User: The target is a DUF1801 domain-containing protein from Actinomycetota.

Target sequence: MAAKKDPTAEVLDTIAAMTERDRAVAERLHEVITTAAPELSPRLWYKQPAYALGGPKGKVLCFFRGADVDGERYLSFGFSGEARLDDGGLWPTAYAVTEVTDAVAERITGLVQDAVSGTR

Starting nanobody, numbered sequentially along the chain: EVQLVESGGGLVKPGGSLRLSCAASGFLIDYYNNFWFRQAPGKEREFVSAISMDGITEYADSVKGRFTISRDNAKNSLYLQMNSLRAEDTAVYYCVTIVDNPLRSAEYWGQGTLVTVSS

The predicted pose of the binder on its target:
């Protein structure tokens, strides 16, 4: 496990190795997250894609896990405690994702932007 | 559906060898920590061996040097090679996977396979 591979390359390799259904969702999520918050650094977390504050060794802000990895019918997209999505005593910490339509992408973009802006 | 199915148990003489297999389905085994536990009649379950998601292995002192845990990710399977078997190794052997990620925590246990070490 001492590979010195670039953390972004590790995330992209992991996405490329996913099953077709997970890869389709994961590719879109990677694009949406990195476009919404280019300051986040991709890295693996529990061997799945995550996006960290303050460089690749920083604290994870959001992440996703393939459906087939966990034996679920959906990919899981979630936020760590670093995400400042507080909203009147109730806010999202995770979503089930089966498809990233334009509407889903727009919603995730907003969530990621809000989470990051709360840390600025 | 998550399943763990053990095989390879049986009757073997002291000093003999057996290879246990555990076929996993419904999830990818190398994304979690995998374990062998055993339970002898009238005794508590005890740890035998582990292999982490990163491939780091551990063994109970009682089996160290005689048992080898391994994983074949392409076959989604866990193995236990048991050599120099002793009467005290007689037990039901369980394949165990611990799911521990940021979203959930769970334990999955196989049904077990019986190993009997007797003359």
């Amino acid at each position: 496990m001492a590979a010195k591979k670039d953390p972004t390359a590790e995330v992209l390799d992991t996405i490329a190795a996913m099953t077709e259904r997970d890869r389709a969702v994961a590719e879109r999520l990677h694009e949406v997250i990195t476009t919404a918050a280019p300051e986040l650094s991709p890295r693996l977390w529990y061997k799945q894609p995550a996006y960290a504050l303050g460089g690749p060794k920083g604290k994870v802000l959001c992440f996703f896990r393939g459906a087939d990895v966990d034996g679920e019918r959906y990919l899981s997209f979630g936020f760590s405690g670093e995400a400042r999505l507080d909203d009147g005593g109730l806010w999202p910490t995770a979503y089930a994702v089966t498809e990233v339509t334009d509407a889903v992408a727009e919603r995730i973009t907003g969530l990621v932007q809000d989470a990051v802006s709360g840390t600025r | 559906e998550v399943q763990l199915v053990e095989s390879g148990g049986g009757l073997v003489k002291p000093g003999g060898s057996l290879r246990l297999s555990c076929a996993a389905s419904g999830f990818l085994i190398d994304y979690y920590n995998n374990f062998w536990f055993r339970q002898a009649p009238g005794k508590e379950r005890e740890f035998v061996s582990a292999i982490s998601m990163d491939g780091i292995t551990e063994y109970a002192d009682s089996v160290k040097g005689r048992f080898t845990i391994s994983r074949d990710n392409a076959k989604n399977s866990l193995y236990l090679q048991m050599n120099s078997l002793r009467a005290e190794d007689t037990a039901v052997y369980y394949c165990v996977t611990i799911v521990d990620n940021p979203l959930r925590s769970a334990e999955y246990w196989g049904q077990g396979t019986l190993v009997t070490v007797s003359s």

Expert: All structures and binding effects here are predictions, not measurements, and may be mistaken.

User: What do Leu28Ile and Tyr31Ser in the binder's CDR1 do?

Expert: Predicted binding is about unchanged, so the starting sequence remains the working design. Neither version is placed reliably on the target, leaving no contacts to compare.

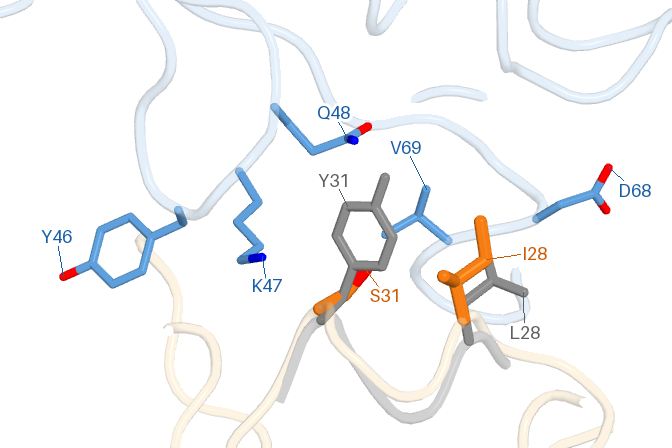
Leu28Ile and Tyr31Ser, with old side chains in gray, new ones in orange, and target residues including Lys47 and Val69 in blue. These views use one predicted model apiece and draw its polar contacts as dashes; the description keeps to bonds found in a majority of the models.

User: What about Gly26Arg in CDR1, with Asp100Asn and Ser105Arg in CDR3?

Expert: This variant ranks higher and becomes the working design. A defined binding mode appears: Arg26 forms a backbone-to-backbone hydrogen bond with target Gly71, Asn100 grazes target Tyr46, and Arg105 makes no lasting contact. Each change makes the binder more positive, which may suit the target's acidic Asp68, Asp70 and Glu72, but none can be credited alone.

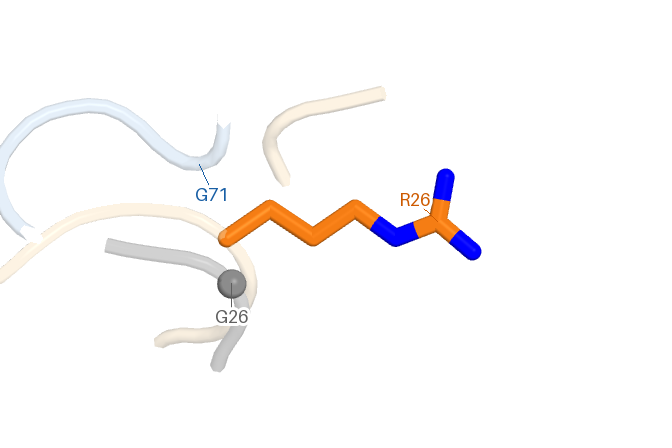
Gly26Arg beside target Gly71.

User: And Ile56Lys in CDR2 with Asn101Tyr in CDR3?

Expert: The pair is predicted to improve binding, and both are kept. Position 56 has no stable contact before or after. Asn101 lies against target Tyr46 and Arg65, while Tyr101 also reaches target Phe63, plausibly because its ring spans more of this aromatic patch. Elsewhere, binder Met53 and Asn100 engage target Tyr46, and binder Leu103 meets target Ala94.

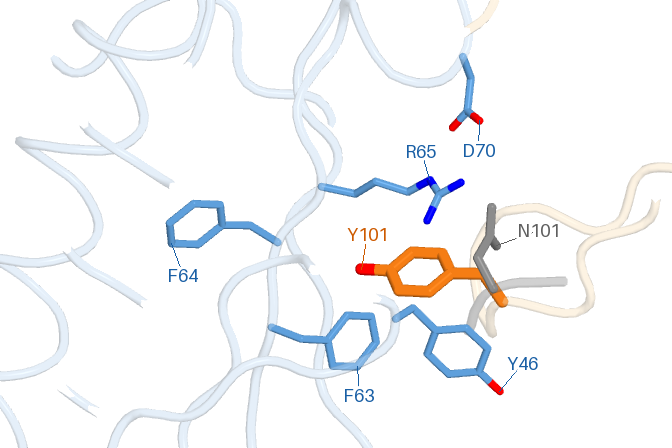
Asn101Tyr with target Tyr46, Phe63 and Arg65.

User: How do Arg26Asn and Tyr31Leu fare in CDR1?

Expert: They rank far lower. In the working design, Arg26 only brushes target Asp70 and Gly71, whereas Tyr31 rests against target Lys47, Gln48 and Val69. The variant has no reliable placement. Losing the broad tyrosine ring is a likely cause, though the changes are not separated.

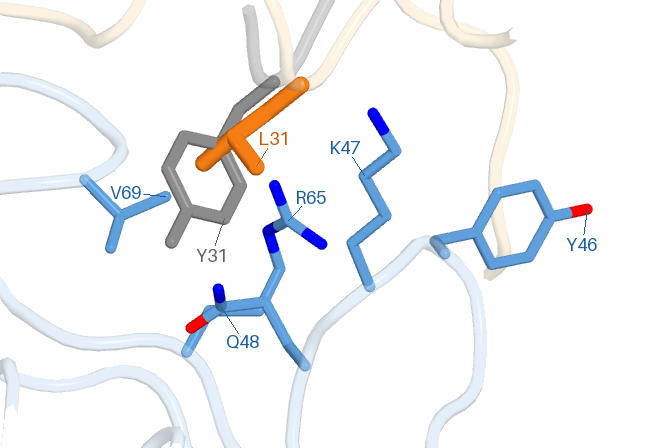
Tyr31Leu near target Lys47, Gln48 and Val69.

User: What does Phe27Met do in the same loop?

Expert: It is predicted to bind far worse. Phe27 sits against target Asp70, but methionine merely skims the target from Asp68 to Gly71. Binder Tyr101 also loses target Phe63, although binder Arg26 regains its backbone bond. A rigid ring may brace this loop better than a flexible chain.

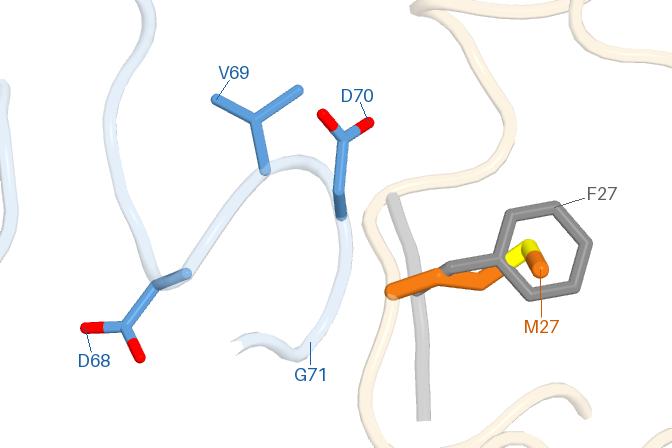
Phe27Met alongside target Asp68, Val69, Asp70 and Gly71.

User: Suppose Tyr31Asn is combined with Tyr101Trp and Arg104Tyr in CDR3?

Expert: The predicted effect is strongly negative, and no clear binding mode remains. The changes replace both contacting tyrosines along with Arg104, which forms salt bridges to target Asp70 and Glu72. Altered ring packing, lost charge or both could be responsible.

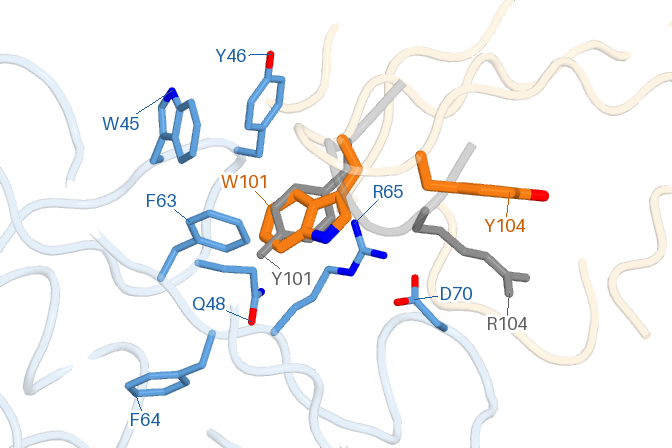
Tyr101Trp and Arg104Tyr with target Tyr46, Phe63, Arg65 and Asp70.

User: What happens with Leu28Val in CDR1 and Pro102Met in CDR3?

Expert: The variant is far inferior by the score, and its position on the target is uncertain. Leu28 normally contacts target Val69 and hydrogen-bonds to its backbone, while Pro102 nestles against target Trp45, Tyr46 and Phe63. Valine shortens the first side chain, and methionine removes a ring that may hold CDR3 in shape.

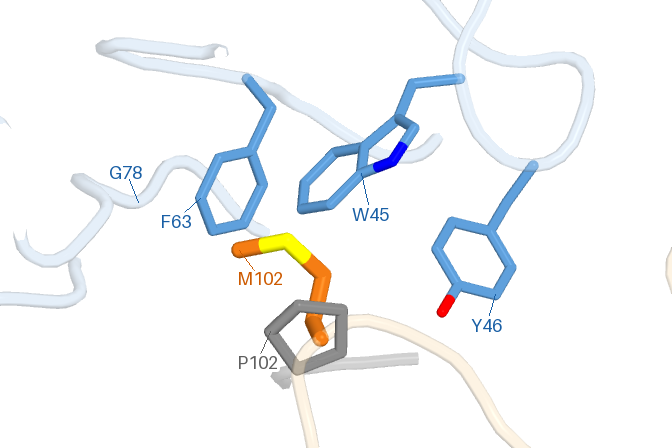
Pro102Met, laid onto the earlier design's pose, near target Trp45, Tyr46 and Phe63.

User: And Tyr31Asp alone?

Expert: It is predicted to impair binding severely. Tyrosine's contacts with target Lys47, Gln48 and Val69 give way to no dependable arrangement. Aspartate might seem a good partner for that lysine, but this isolated change suggests that the site needs a broad packing surface, or tolerates added negative charge poorly.

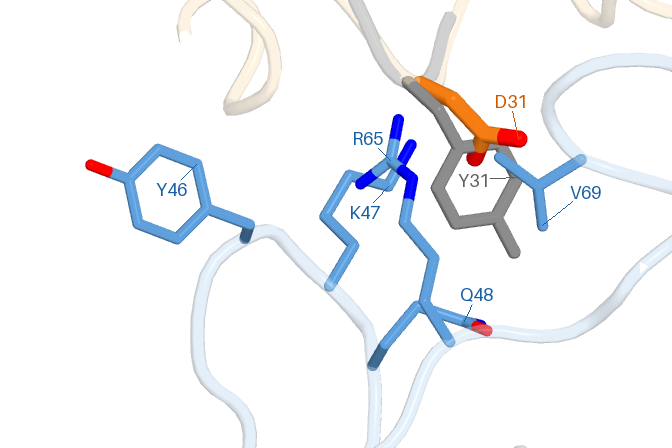
Tyr31Asp, overlaid on the earlier design's pose, with target Lys47, Gln48 and Val69.

User: How about Tyr101Glu with Pro102Val?

Expert: This variant ranks far lower and cannot be placed with confidence. Together, the original rings cover target Trp45, Tyr46, Phe63 and Arg65. Glutamate could in principle pair with the arginine, but it probably suits the aromatic neighbors poorly, and valine lacks proline's backbone constraint.

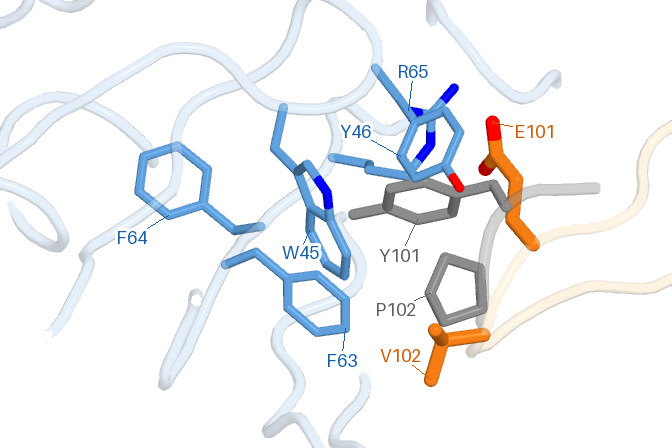
Tyr101Glu and Pro102Val with target Trp45, Tyr46, Phe63 and Arg65.

User: What follows from Tyr101Thr and Arg104Ile?

Expert: Predicted binding is much worse, with no settled complex. Threonine has less reach than the tyrosine lying across target Tyr46, Phe63 and Arg65, and isoleucine cannot form arginine's salt bridges to target Asp70 and Glu72. Either loss may contribute.

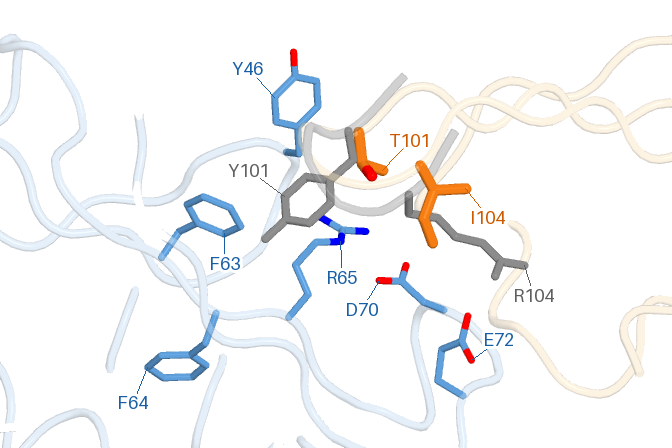
Tyr101Thr and Arg104Ile near target Phe63, Arg65, Asp70 and Glu72.

User: What about Asn100Trp and Pro102Trp?

Expert: They have a large negative predicted effect. The working design has a backbone hydrogen bond between Asn100 and target Tyr46, with Pro102 against the target's aromatic patch. The variant finds no convincing fit, perhaps because such bulky rings crowd the loop.

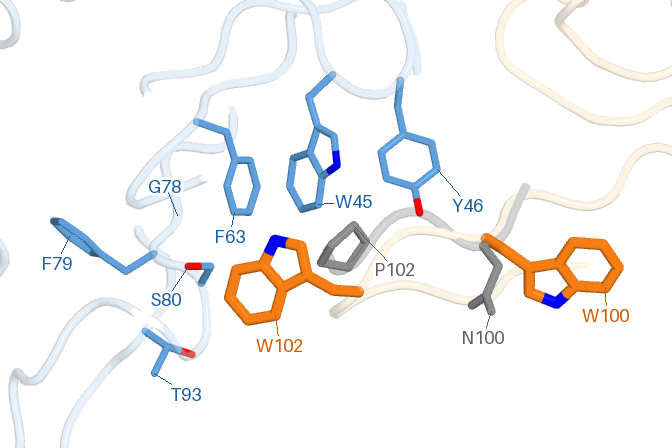
Asn100Trp and Pro102Trp with target Trp45, Tyr46 and Phe63.

User: How does Tyr32His in CDR1 compare?

Expert: It ranks far lower. Tyr32 hydrogen-bonds to target Asp70, whereas the histidine variant has no trustworthy placement. Histidine can also form hydrogen bonds, but it is shorter and may not reach where the tyrosine hydroxyl does.

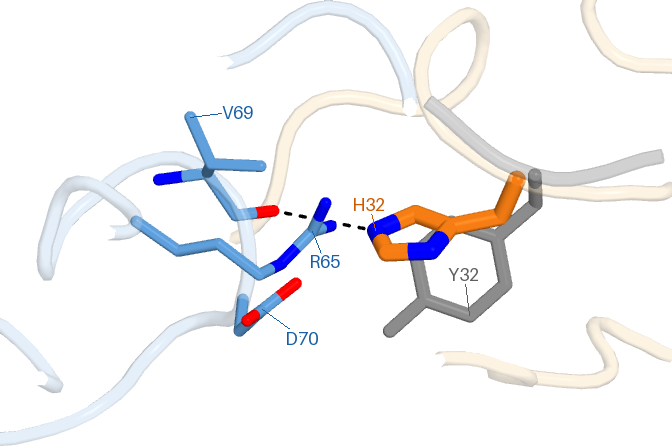
Tyr32His near target Arg65, Val69 and Asp70.

User: And Ile98Ser in CDR3?

Expert: It is superior by the score and joins the working design. Neither residue makes a persistent target contact. Elsewhere, binder Arg26 recovers its backbone bond with target Gly71, Leu28 gains contact with target Asp68, and Arg104 settles against target Glu72. The smaller side chain may let the loops seat better, though the contacts do not show how.

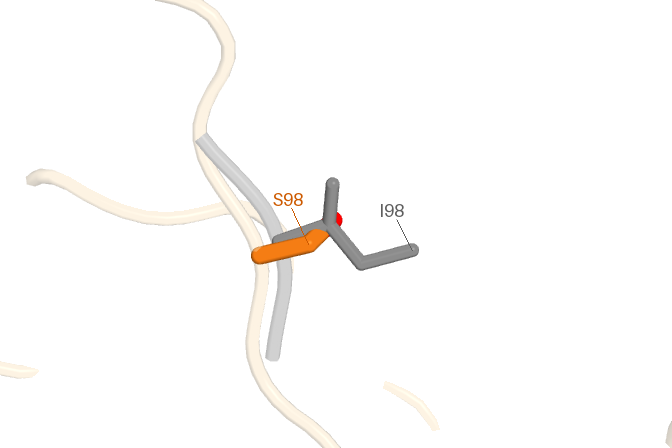
Ile98Ser, with no target residue close enough to be drawn.

User: What do Leu28Arg and Tyr101Thr do?

Expert: They are predicted to impair binding greatly. Arg28 keeps leucine's interactions with target Val69 but loses target Asp68. Thr101 retains target Arg65 while giving up Tyr46 and Phe63. Binder Phe27, Met53 and Asn100 also lose contacts, although Pro102 gains target Tyr46. The interface seems to loosen broadly, and neither change can be blamed alone.

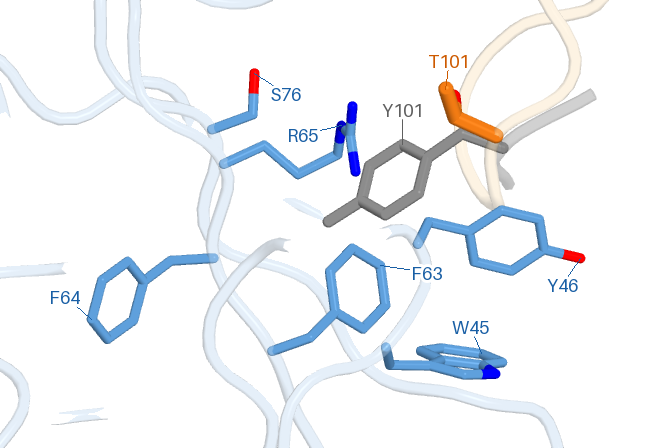
Tyr101Thr with target Tyr46, Phe63 and Arg65.

User: What about Arg104Tyr by itself?

Expert: It is predicted to bind worse. Tyrosine still lies against target Asp70, but the salt bridges to that residue and target Glu72 disappear, and binder Leu28 loses target Asp68. Positive charge here apparently supplies something that packing alone does not.

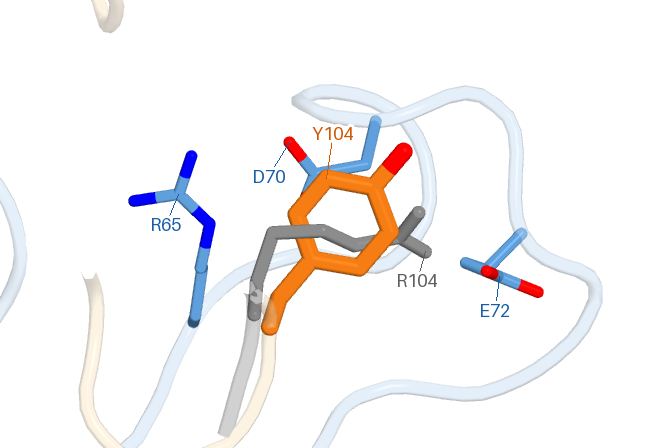
Arg104Tyr beside target Arg65, Asp70 and Glu72.

User: How do Arg26Lys and Tyr32Ile fare with Val99Ile in CDR3?

Expert: The variant is far inferior by the score and lacks a defined binding mode. Arg26 bonds to target Gly71 through its backbone, which lysine could also do, and Val99 only grazes target Tyr46 and Arg65. Losing Tyr32's hydrogen bond to target Asp70 is the likeliest cause, consistent with Tyr32His, but it is not isolated here.

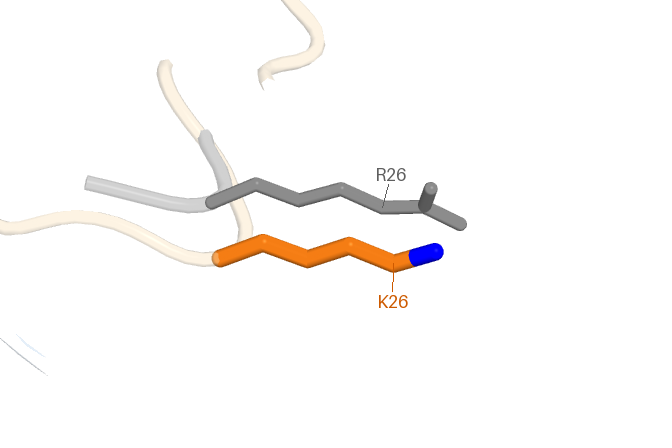
Arg26Lys, with no target residue near enough to show.

User: And Tyr32Lys with Pro102Met?

Expert: The predicted effect is strongly negative, with no reliable complex to inspect. The changes remove the hydroxyl that bonds to target Asp70 and the proline resting on target Trp45 and Phe63. Any attraction between lysine and the aspartate appears insufficient to compensate.

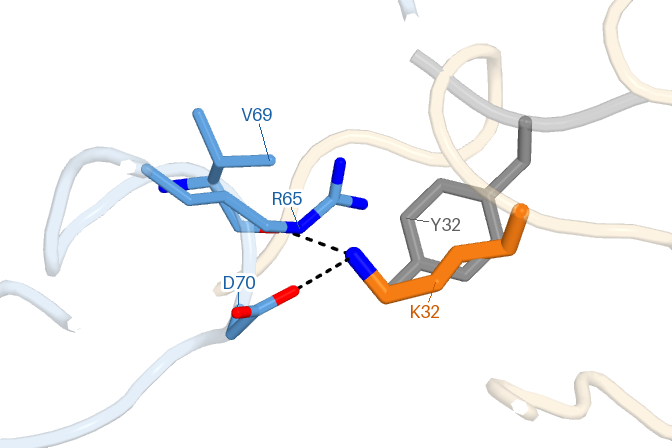
Tyr32Lys with target Arg65, Val69 and Asp70.

User: What happens with Lys56Ile and Tyr101Asn?

Expert: Restoring these starting residues ranks far lower. Position 56 still makes no lasting contact, while Asn101 keeps target Tyr46 and Arg65 but loses Phe63. Binder Phe27, Asn100 and Leu103 lose contacts too, though Pro102 picks up target Tyr46. This again points toward the ring at 101, without excluding a charge effect from Lys56.

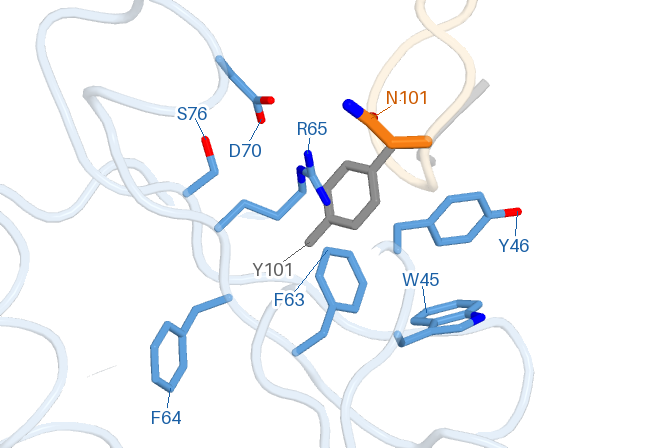
Tyr101Asn near target Tyr46, Phe63 and Arg65.

User: What does Met53Phe do in CDR2?

Expert: It is predicted to impair binding. Both side chains lie against target Tyr46 and Lys47, but the backbone hydrogen bond to that lysine is lost, even as binder Pro102 gains target Tyr46. The stiffer, bulkier ring may shift CDR2 out of bonding position.

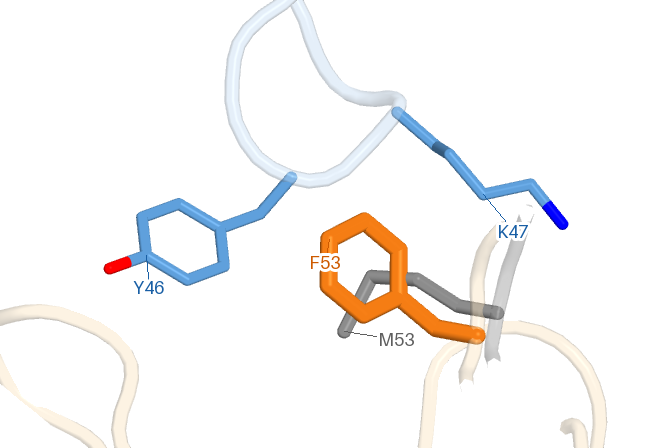
Met53Phe beside target Tyr46 and Lys47.

User: Which design is best overall?

Expert: The working design carrying Gly26Arg, Ile56Lys, Ile98Ser, Asp100Asn, Asn101Tyr and Ser105Arg ranks far higher than the start, and its interface is predicted with moderate confidence.

Its sequence is: EVQLVESGGGLVKPGGSLRLSCAASRFLIDYYNNFWFRQAPGKEREFVSAISMDGKTEYADSVKGRFTISRDNAKNSLYLQMNSLRAEDTAVYYCVTSVNYPLRRAEYWGQGTLVTVSS

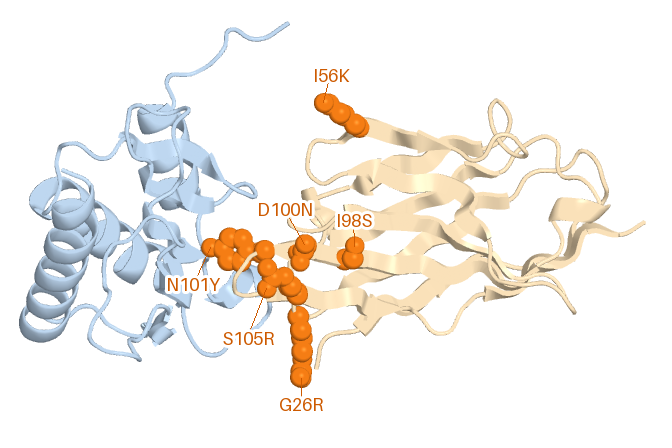
The whole final complex, with the target pale blue, the binder pale orange, and side chains that differ from the start as orange spheres.

User: What does this target want from a binder?

Expert: The predictions favor covering both an aromatic patch and an acidic stretch. Against target Trp45, Tyr46 and Phe63, they favor a CDR3 with tyrosine at 101 and compact proline at 102, flanked by Asn100's backbone bond and hydrophobic Leu103. The evidence for positions 100 to 102 comes from combined changes, and Leu103 is never varied.

Along the target's stretch from Asp68 to Glu72, they favor an aromatic ring at binder position 27, a tyrosine hydroxyl at 32 and a positive side chain at 104, with backbone hydrogen bonds from 26 and 28. Around target Lys47, they favor the binder's broad Tyr31 and flexible Met53, while the unvaried Asp30 supplies a salt bridge. Just off the interface, serine is preferred to isoleucine at 98.

The predictions argue against shrinking the binder's contacting aromatic residues, neutralizing 104, or adding bulky rings at 53 or at 100 and 102 together. They also discourage trading a well-placed tyrosine for a charged residue merely because an opposite charge lies nearby.